# Designing a nanobody against the ATP synthase epsilon chain

The target was the ATP synthase epsilon chain from an Acidobacteriota bacterium.

Target sequence: MSTTTLHLEVITPQRTVLSAQVSDLQFPSLTKGYYGILPTHTPLMTPLNDGIIFFSIGNQKKMVTVFGGFAEVGPERVTILAQESETQEQIDFNAAELEYEQALKLLKDSPNEDSVRTAQTLLDRARIRMECSGRTHSR

Starting nanobody, numbered sequentially along the chain: EVQLVESGGGLVQAGGSLRLFCAASGFDFRDGTNAWLRQAPGKRREWVALINSEGTTLYADSVKDRFTISRDNAKNTVSLQMNSLKPEDTAIYFCARLDDDGYWLWGQGTQVTVSS

In silico complex, binder last:
Amino acid sequence: MSTTTLHLEVITPQRTVLSAQVSDLQFPSLTKGYYGILPTHTPLMTPLNDGIIFFSIGNQKKMVTVFGGFAEVGPERVTILAQESETQEQIDFNAAELEYEQALKLLKDSPNEDSVRTAQTLLDRARIRMECSGRTHSR
Amino acid sequence: EVQLVESGGGLVQAGGSLRLFCAASGFDFRDGTNAWLRQAPGKRREWVALINSEGTTLYADSVKDRFTISRDNAKNTVSLQMNSLKPEDTAIYFCARLDDDGYWLWGQGTQVTVSS
């Protein structure tokens, strides 16, 4: 078997967040739900929901966040274009926990539907960051 | 020798429109993913709009339905039509191309200033 991995790139406007050879990959496709990619997968392009991309390097399972993203899948390469993305090591768990609490307060105090939508997005992203960190919300 | 050059920036009143252009030398916009990004003073750079080789487009929520990215294959240019401009859209706008190694290549930028 000549193709046992694929090249995963995760990119934001500021930097390349991740560039690695991976043996599997799952991402939160907007149109297909959580979608698994193995090497030599049929070409695919899809917008992504905010969430966590799961992948493997060797026998290690790893995670990276994706916010505001799009996936371009080729036979040997997957490119993730995201507005924001953090690896597990890049997440500041305490900051994410604070964002979570602040978003809950904002949601409770929101005066209109636009404010509610904004607060819900902030809440969801904070939850995703905490989950990706591998740490549990202590409260 | 790959270069991107933005043009079309300027001063415009709130509610107005402006069209930005990006010209490329040394590559063909048809073969890849192209984007517009912006950076407001004191803020991080953010993506605004994307178009891939097949013409699929994606927009940041803050500009959706107001901005339109398009590509003119005959002229090898990418453009950004900006309508219903707001003071919050004031920024330096950069044209960018995703290269084969997964990095954004971008130009010098063009200033857009929206007055109230």

Every structure and effect described here was computed by prediction, not measured.

## Round 1

Leu50→Ile/Asn52→Tyr/Thr56→Tyr/Leu98→Gln changed three nanobody residues in CDR2 and one in CDR3. The starting design, which served as the parent sequence, could not be placed reliably on the target, so the old residues had no known partners.

The predicted outcome was a loss of affinity. The variant's position was equally uncertain, leaving no contacts to explain the loss.

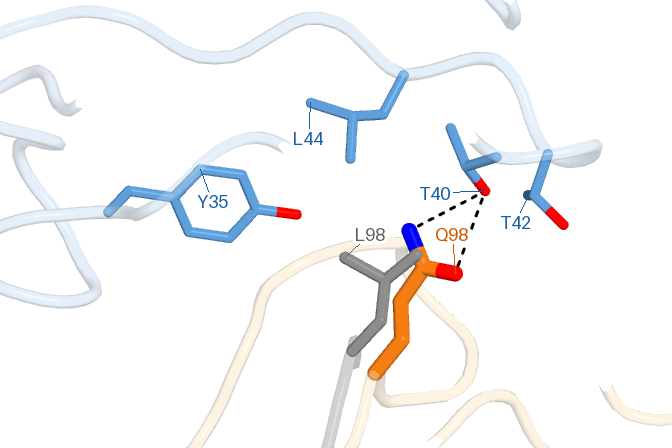
Leu98→Gln near target Tyr35, Thr40, Thr42 and Leu44, with the old binder laid onto the new pose (old side chain gray, new one orange, target residues blue). Throughout, dashed lines are the polar contacts of just the one model drawn; the description keeps to bonds found in a majority of the models.

## Round 2

Thr33→Ser/Gly102→Ser/Trp104→Phe trimmed a CDR1 side chain, replaced a flexible CDR3 glycine and shrank a nearby aromatic ring. None of the old residues had a dependable contact.

With these substitutions, the modelled interaction was undermined. No clear binding mode emerged, so the cause remained unknown.

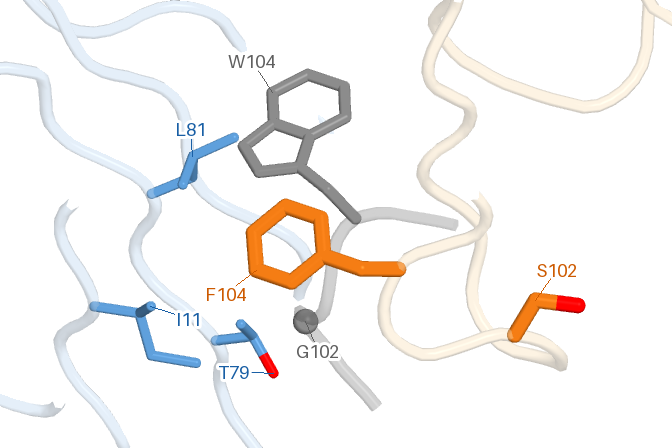
Trp104→Phe and Gly102→Ser near target Ile11, Thr79 and Leu81, with the old binder laid onto the new pose.

## Round 3

Asn52→Thr/Asp100→Glu put a branched polar residue in CDR2 and lengthened an acidic one in CDR3. What Asn52 and Asp100 touched was likewise unknown.

Applied to the parent sequence, the pair yielded a looser predicted binder, again without a trustworthy placement.

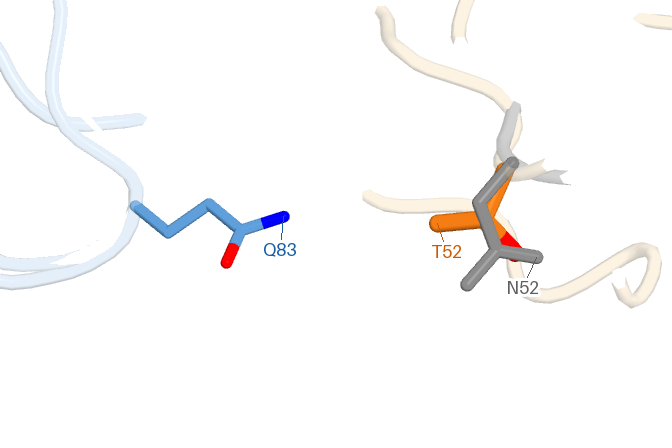
Asn52→Thr near target Gln83, with the old binder laid onto the new pose.

## Round 4

Thr56→Phe/Gly102→Leu/Trp104→Val placed hydrophobic side chains at one CDR2 and two CDR3 positions, none with an established partner.

Against the target, this made for a worse binder in the prediction. These nonpolar residues did not settle the nanobody onto a definite site.

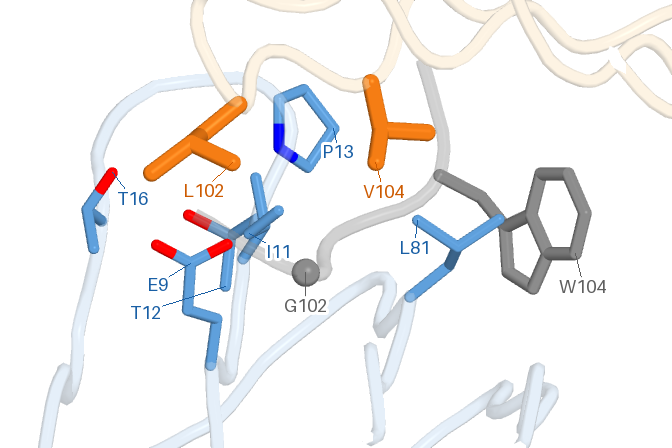
Trp104→Val and Gly102→Leu near target Glu9, Ile11, Thr12, Pro13, Thr16 and Leu81, with the old binder laid onto the new pose.

## Round 5

Glu54→Tyr/Thr56→Arg/Asp100→Ser removed an acid from each of CDR2 and CDR3 and added a positive charge to CDR2. The old residues had no assignable contacts.

The variant's predicted grip was tighter than before, and it became the parent sequence. The nanobody now had a defined position. Its Tyr54 rested on target Pro43, Arg56 lay against target Met45 and hydrogen-bonded to its backbone, and the backbone of Ser100 bonded to target Arg77.

Arginine can pack with its long stem while donating hydrogen bonds from its tip. Shedding negative charge may also have suited a site containing target Glu9 and Glu72, though no substitution could be credited alone.

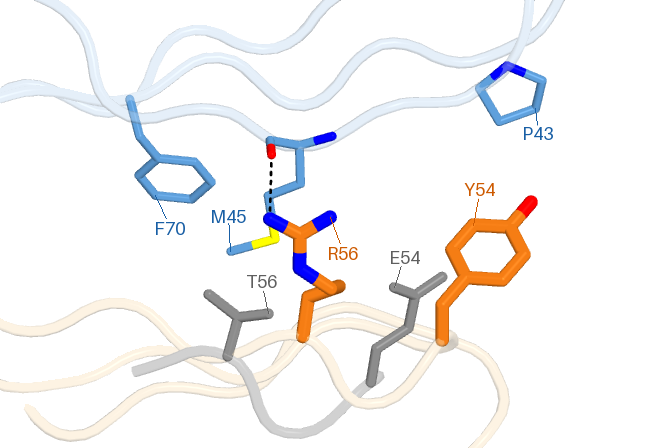
Thr56→Arg and Glu54→Tyr with target Pro43, Met45 and Phe70.

## Round 6

Leu50→Lys/Tyr54→Phe/Leu58→Tyr/Ser100→Ala altered four contacting residues. In CDR2, Leu50 had packed against target Phe70 and Leu81, Tyr54 against Pro43, and Leu58 against Met45 and Phe70. In CDR3, Ser100 had made the backbone bond to target Arg77.

The prediction was a large loss of affinity, and the defined binding mode disappeared. Lys50 was a plausible culprit, since burying a charge against nonpolar side chains is costly. The bulkier Tyr58 could also have crowded the same patch.

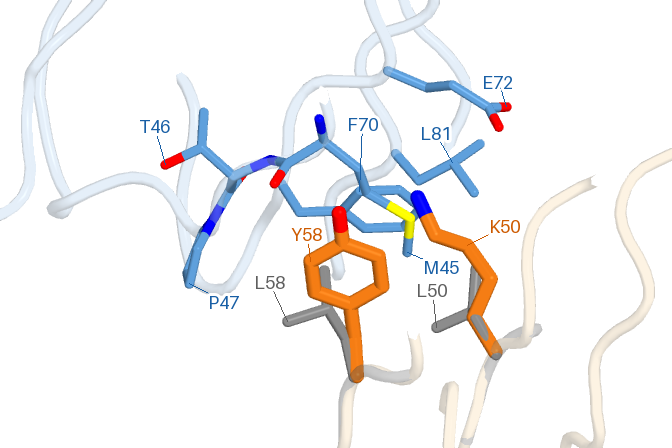
Leu58→Tyr and Leu50→Lys near target Met45, Thr46, Pro47, Phe70, Glu72 and Leu81, with the variant laid onto the earlier design's pose.

## Round 7

Asn52→Ala/Thr57→Phe/Leu98→Phe/Asp101→Gly was split between CDR2 and CDR3. Asn52 had packed on target Met45 and hydrogen-bonded to Glu72, while Thr57 had no lasting contact. Leu98 had grazed target Ile11 and Thr79, and Asp101 had grazed Glu9.

These substitutions weakened the computed interaction. Phe98 packed more fully on Ile11 and Thr79, but Ala52 lost the hydrogen bond and hardly reached Met45. Phe57 found no steady partner, and Gly101 only brushed target Arg77. The losses at position 52 may have outweighed the added packing.

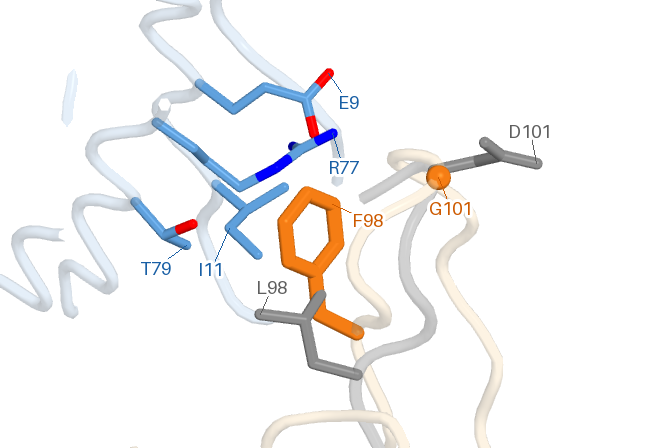
Leu98→Phe and Asp101→Gly with target Glu9, Ile11, Arg77 and Thr79.

## Round 8

Leu98→Lys/Asp101→Lys made CDR3 considerably more positive. Leu98 had been in light contact with target Ile11 and Thr79, and Asp101 with Glu9.

The pair yielded a tighter predicted binder and was carried forward. Lys98 formed a salt bridge with target Glu9, although it also came near the like charge of Arg77. Lys101 had no consistent contact, and the nanobody's Leu58 gained packing on target Thr46.

The likely benefit was that Glu9 now faced a complementary charge instead of an acid. The new salt bridge and the removal of Asp101 could both have contributed.

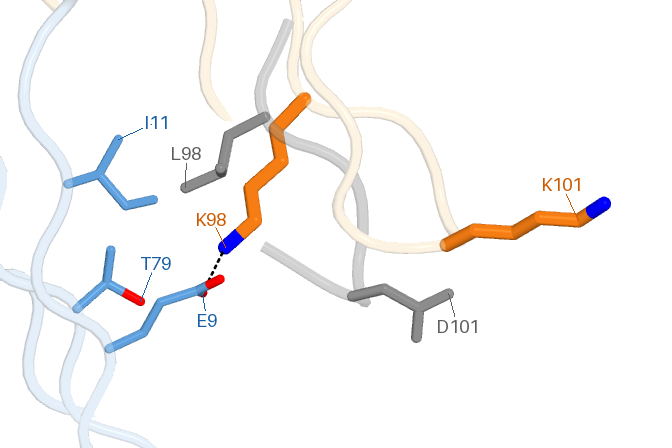
Leu98→Lys and Asp101→Lys with target Glu9, Ile11 and Thr79.

## Round 9

Asn52→Gly/Leu58→Ile changed two CDR2 residues. Asn52 had rested on target Met45, and Leu58 had spanned Met45, Thr46, Pro47 and Phe70.

This was predicted to make a worse binder. Gly52 scarcely touched Met45 and Ile58 kept only Phe70, though the nanobody's Ser53 picked up a hydrogen bond to target Glu72. As in round 7, stripping back position 52 accompanied a loss, suggesting that its side chain mattered, but Ile58 could have shared the blame.

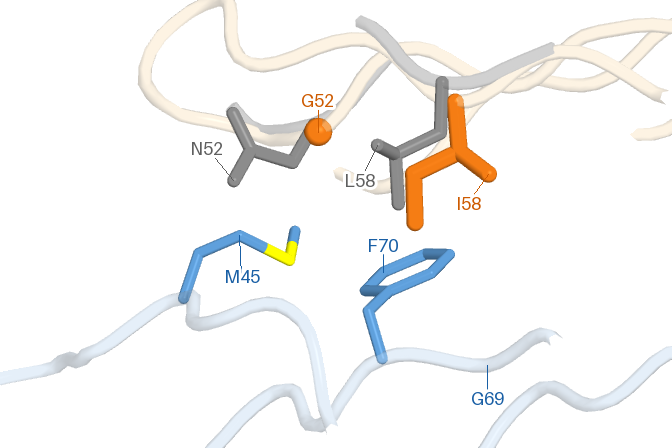
Leu58→Ile and Asn52→Gly near target Met45, Gly69 and Phe70, with the old binder laid onto the new pose.

## Round 10

Asn52→Asp/Tyr59→Ser swapped an amide for an acid and removed an aromatic ring, both in CDR2. Asn52 had packed on target Met45, while Tyr59 had only skimmed Phe70.

The modelled grip was about the same as before, and the parent sequence was kept. Asp52 still packed on Met45, and Ser59 still skimmed Phe70. The nanobody's Arg56 gained contact with target Leu44, while its Leu50 lost Leu81. Aspartate has nearly the shape of asparagine, which may explain why it was tolerated.

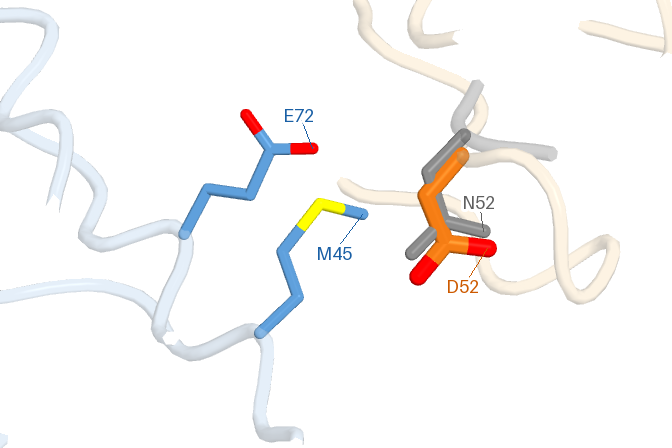
Asn52→Asp with target Met45 and Glu72.

## Round 11

Asp28→Ser/Leu58→Ala/Asp99→Ser/Trp104→Asp touched all three CDRs. Asp28 in CDR1 and Asp99 in CDR3 had no stable contacts. Leu58 had covered target Met45, Thr46, Pro47 and Phe70, and Trp104 had packed on Leu81.

The predicted outcome was a gain of affinity, making this the new parent sequence. Ala58 retained only Phe70, Ser99 brushed target Glu9 and Ile11, and Ser28 and Asp104 had no steady partners.

Other contacts rearranged. The nanobody's framework Trp47 left target Thr12 and Leu81, packed on Phe70 and hydrogen-bonded to the Gly68 backbone. Asn52 took over from the nanobody's Thr33 in bonding to target Glu72. Smaller side chains may have let the nanobody seat differently, and losing Asp99 may have eased repulsion from Glu9.

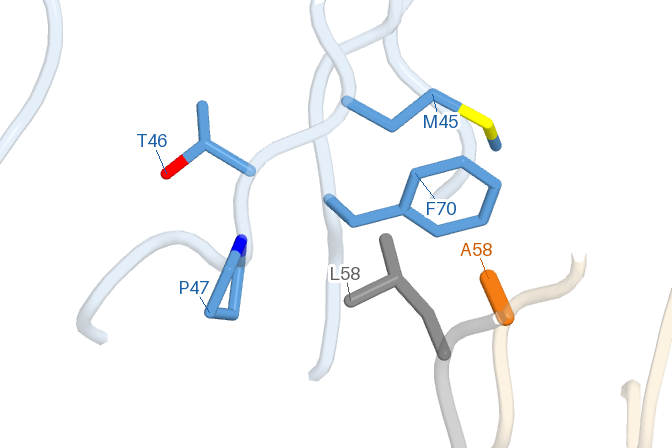
Leu58→Ala with target Met45, Thr46, Pro47 and Phe70.

## Round 12

Leu50→Gly/Ser99→Asp removed a CDR2 side chain and restored a CDR3 acid. Leu50 had packed on target Leu81, and Ser99 had lightly touched Glu9 and Ile11.

The computed interaction was severely undermined, and the nanobody could no longer be placed with confidence. Glycine probably left a gap over the hydrophobic patch, while Asp99 may have repelled Glu9. The two effects could not be separated.

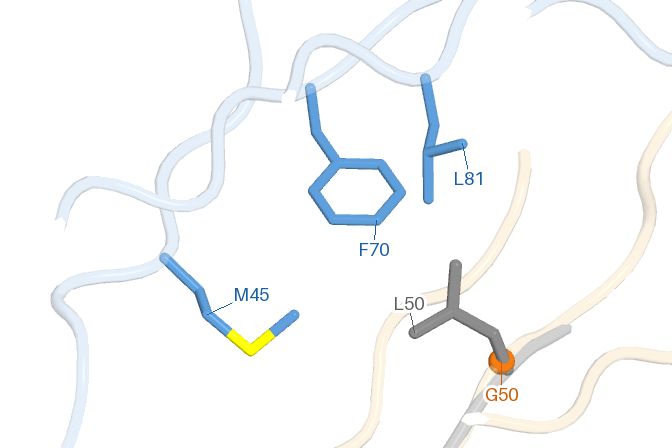
Leu50→Gly near target Met45, Phe70 and Leu81, with the variant laid onto the earlier design's pose.

## Round 13

Ser99→Asn/Tyr103→Phe made two modest changes in CDR3. Ser99 had sat at the fringe of target Glu9 and Ile11, and Tyr103 had packed on Ile11, Thr12 and Pro13.

These yielded a predicted binder roughly equivalent to the parent sequence, which stayed in place. Asn99 had no lasting contact, and Phe103 packed on target Pro13 and Leu81. The nanobody's Trp47 regained Leu81 as its Leu50 lost it, and framework Arg44 stopped packing on target Gln14. The ring at position 103 appeared sufficient without its hydroxyl.

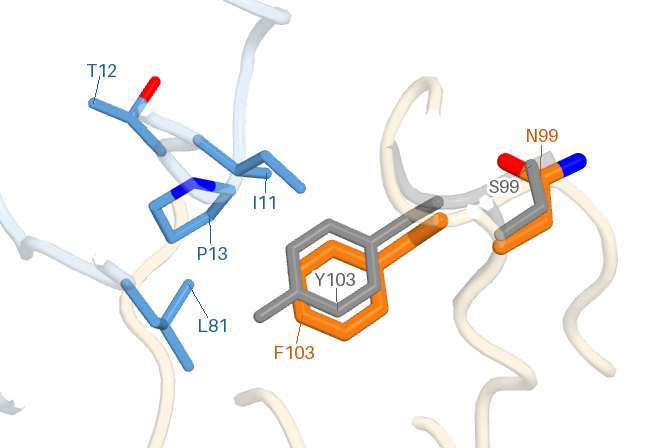
Tyr103→Phe and Ser99→Asn with target Ile11, Thr12, Pro13 and Leu81.

## Round 14

Ser100→Asp/Tyr103→Arg introduced two charges into CDR3. Ser100 had grazed target Glu9 and Arg77, while Tyr103 had lain across Ile11, Thr12 and Pro13.

Against the target, this made for a far worse predicted binder. Neither new residue held a contact. The nanobody's framework Arg45 also lost its packing on target Pro13, and Lys101 lost a backbone hydrogen bond to target Thr16. Arginine was probably a poor replacement for a ring on this largely nonpolar stretch, and an acid near Glu9 may have added to the damage.

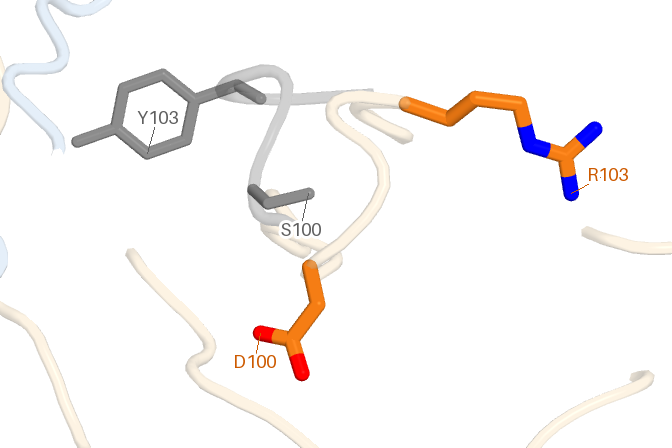
Tyr103→Arg and Ser100→Asp, with the old binder laid onto the new pose and no target residue near enough to be drawn.

## Round 15

Leu50→Tyr/Tyr54→Glu added one CDR2 ring and removed another. Leu50 had packed on target Leu81. Tyr54 had packed on target His41, Thr42 and Pro43 and hydrogen-bonded to the His41 backbone.

The variant's predicted grip was tighter than before, and it was carried forward. Tyr50 covered target Met45, Phe70 and Leu81 and hydrogen-bonded to Glu72, while the nanobody's Trp47 gained packing on Leu81 and Ala82. Glu54, the starting residue again, only brushed Pro43.

Tyr50 was the likelier source of the gain, with a ring to fill the hydrophobic patch and a hydroxyl to reach the neighboring acid.

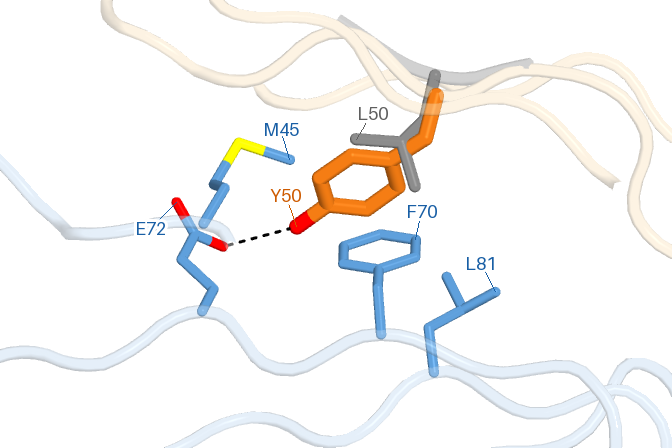
Leu50→Tyr with target Met45, Phe70, Glu72 and Leu81.

## What the predictions favor

The round 15 design was the best overall, with a confidently modelled interface and far better predicted binding than the start. It carried Asp28→Ser/Leu50→Tyr/Thr56→Arg/Leu58→Ala/Leu98→Lys/Asp99→Ser/Asp100→Ser/Asp101→Lys/Trp104→Asp.

Final sequence: EVQLVESGGGLVQAGGSLRLFCAASGFSFRDGTNAWLRQAPGKRREWVAYINSEGRTAYADSVKDRFTISRDNAKNTVSLQMNSLKPEDTAIYFCARKSSKGYDLWGQGTQVTVSS

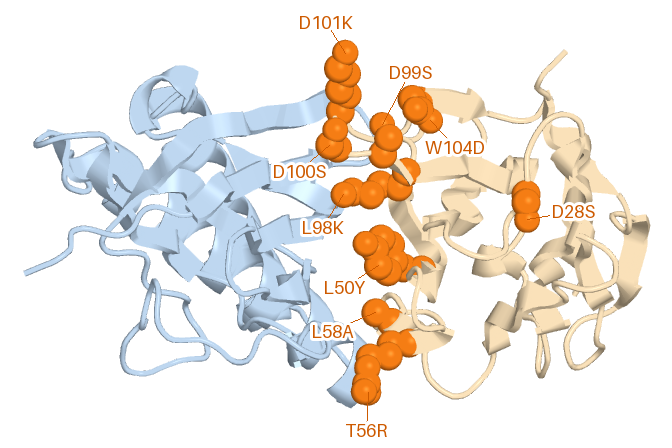
The whole final complex, with the target pale blue, the binder pale orange and side chains that differ from the start shown as orange spheres.

Since substitutions always came in groups, the preferences at single positions are inferences. On the target's Met45, Phe70 and Leu81 patch, the predictions favored the nanobody's Tyr50, flanked by Arg56 on Met45 and a small Ala58 on Phe70. Target Glu72 accepted hydrogen bonds from Tyr50 and Asn52. Target Glu9 suited a lysine at position 98, with neutral residues at 99 and 100, and the surface around target Ile11 and Pro13 suited tyrosine or phenylalanine at 103.

The unchanged framework carried much of the remaining interface. Trp47 packed on target Phe70, Leu81, Ala82 and Gln83, with hydrogen bonds to Gly68 and Gln83, while Leu37, Arg44 and Arg45 held target Pro13 and Gln14.

The predictions argued against lysine or glycine at nanobody position 50, alanine or glycine at 52, arginine at 103, and acidic CDR3 residues close to target Glu9.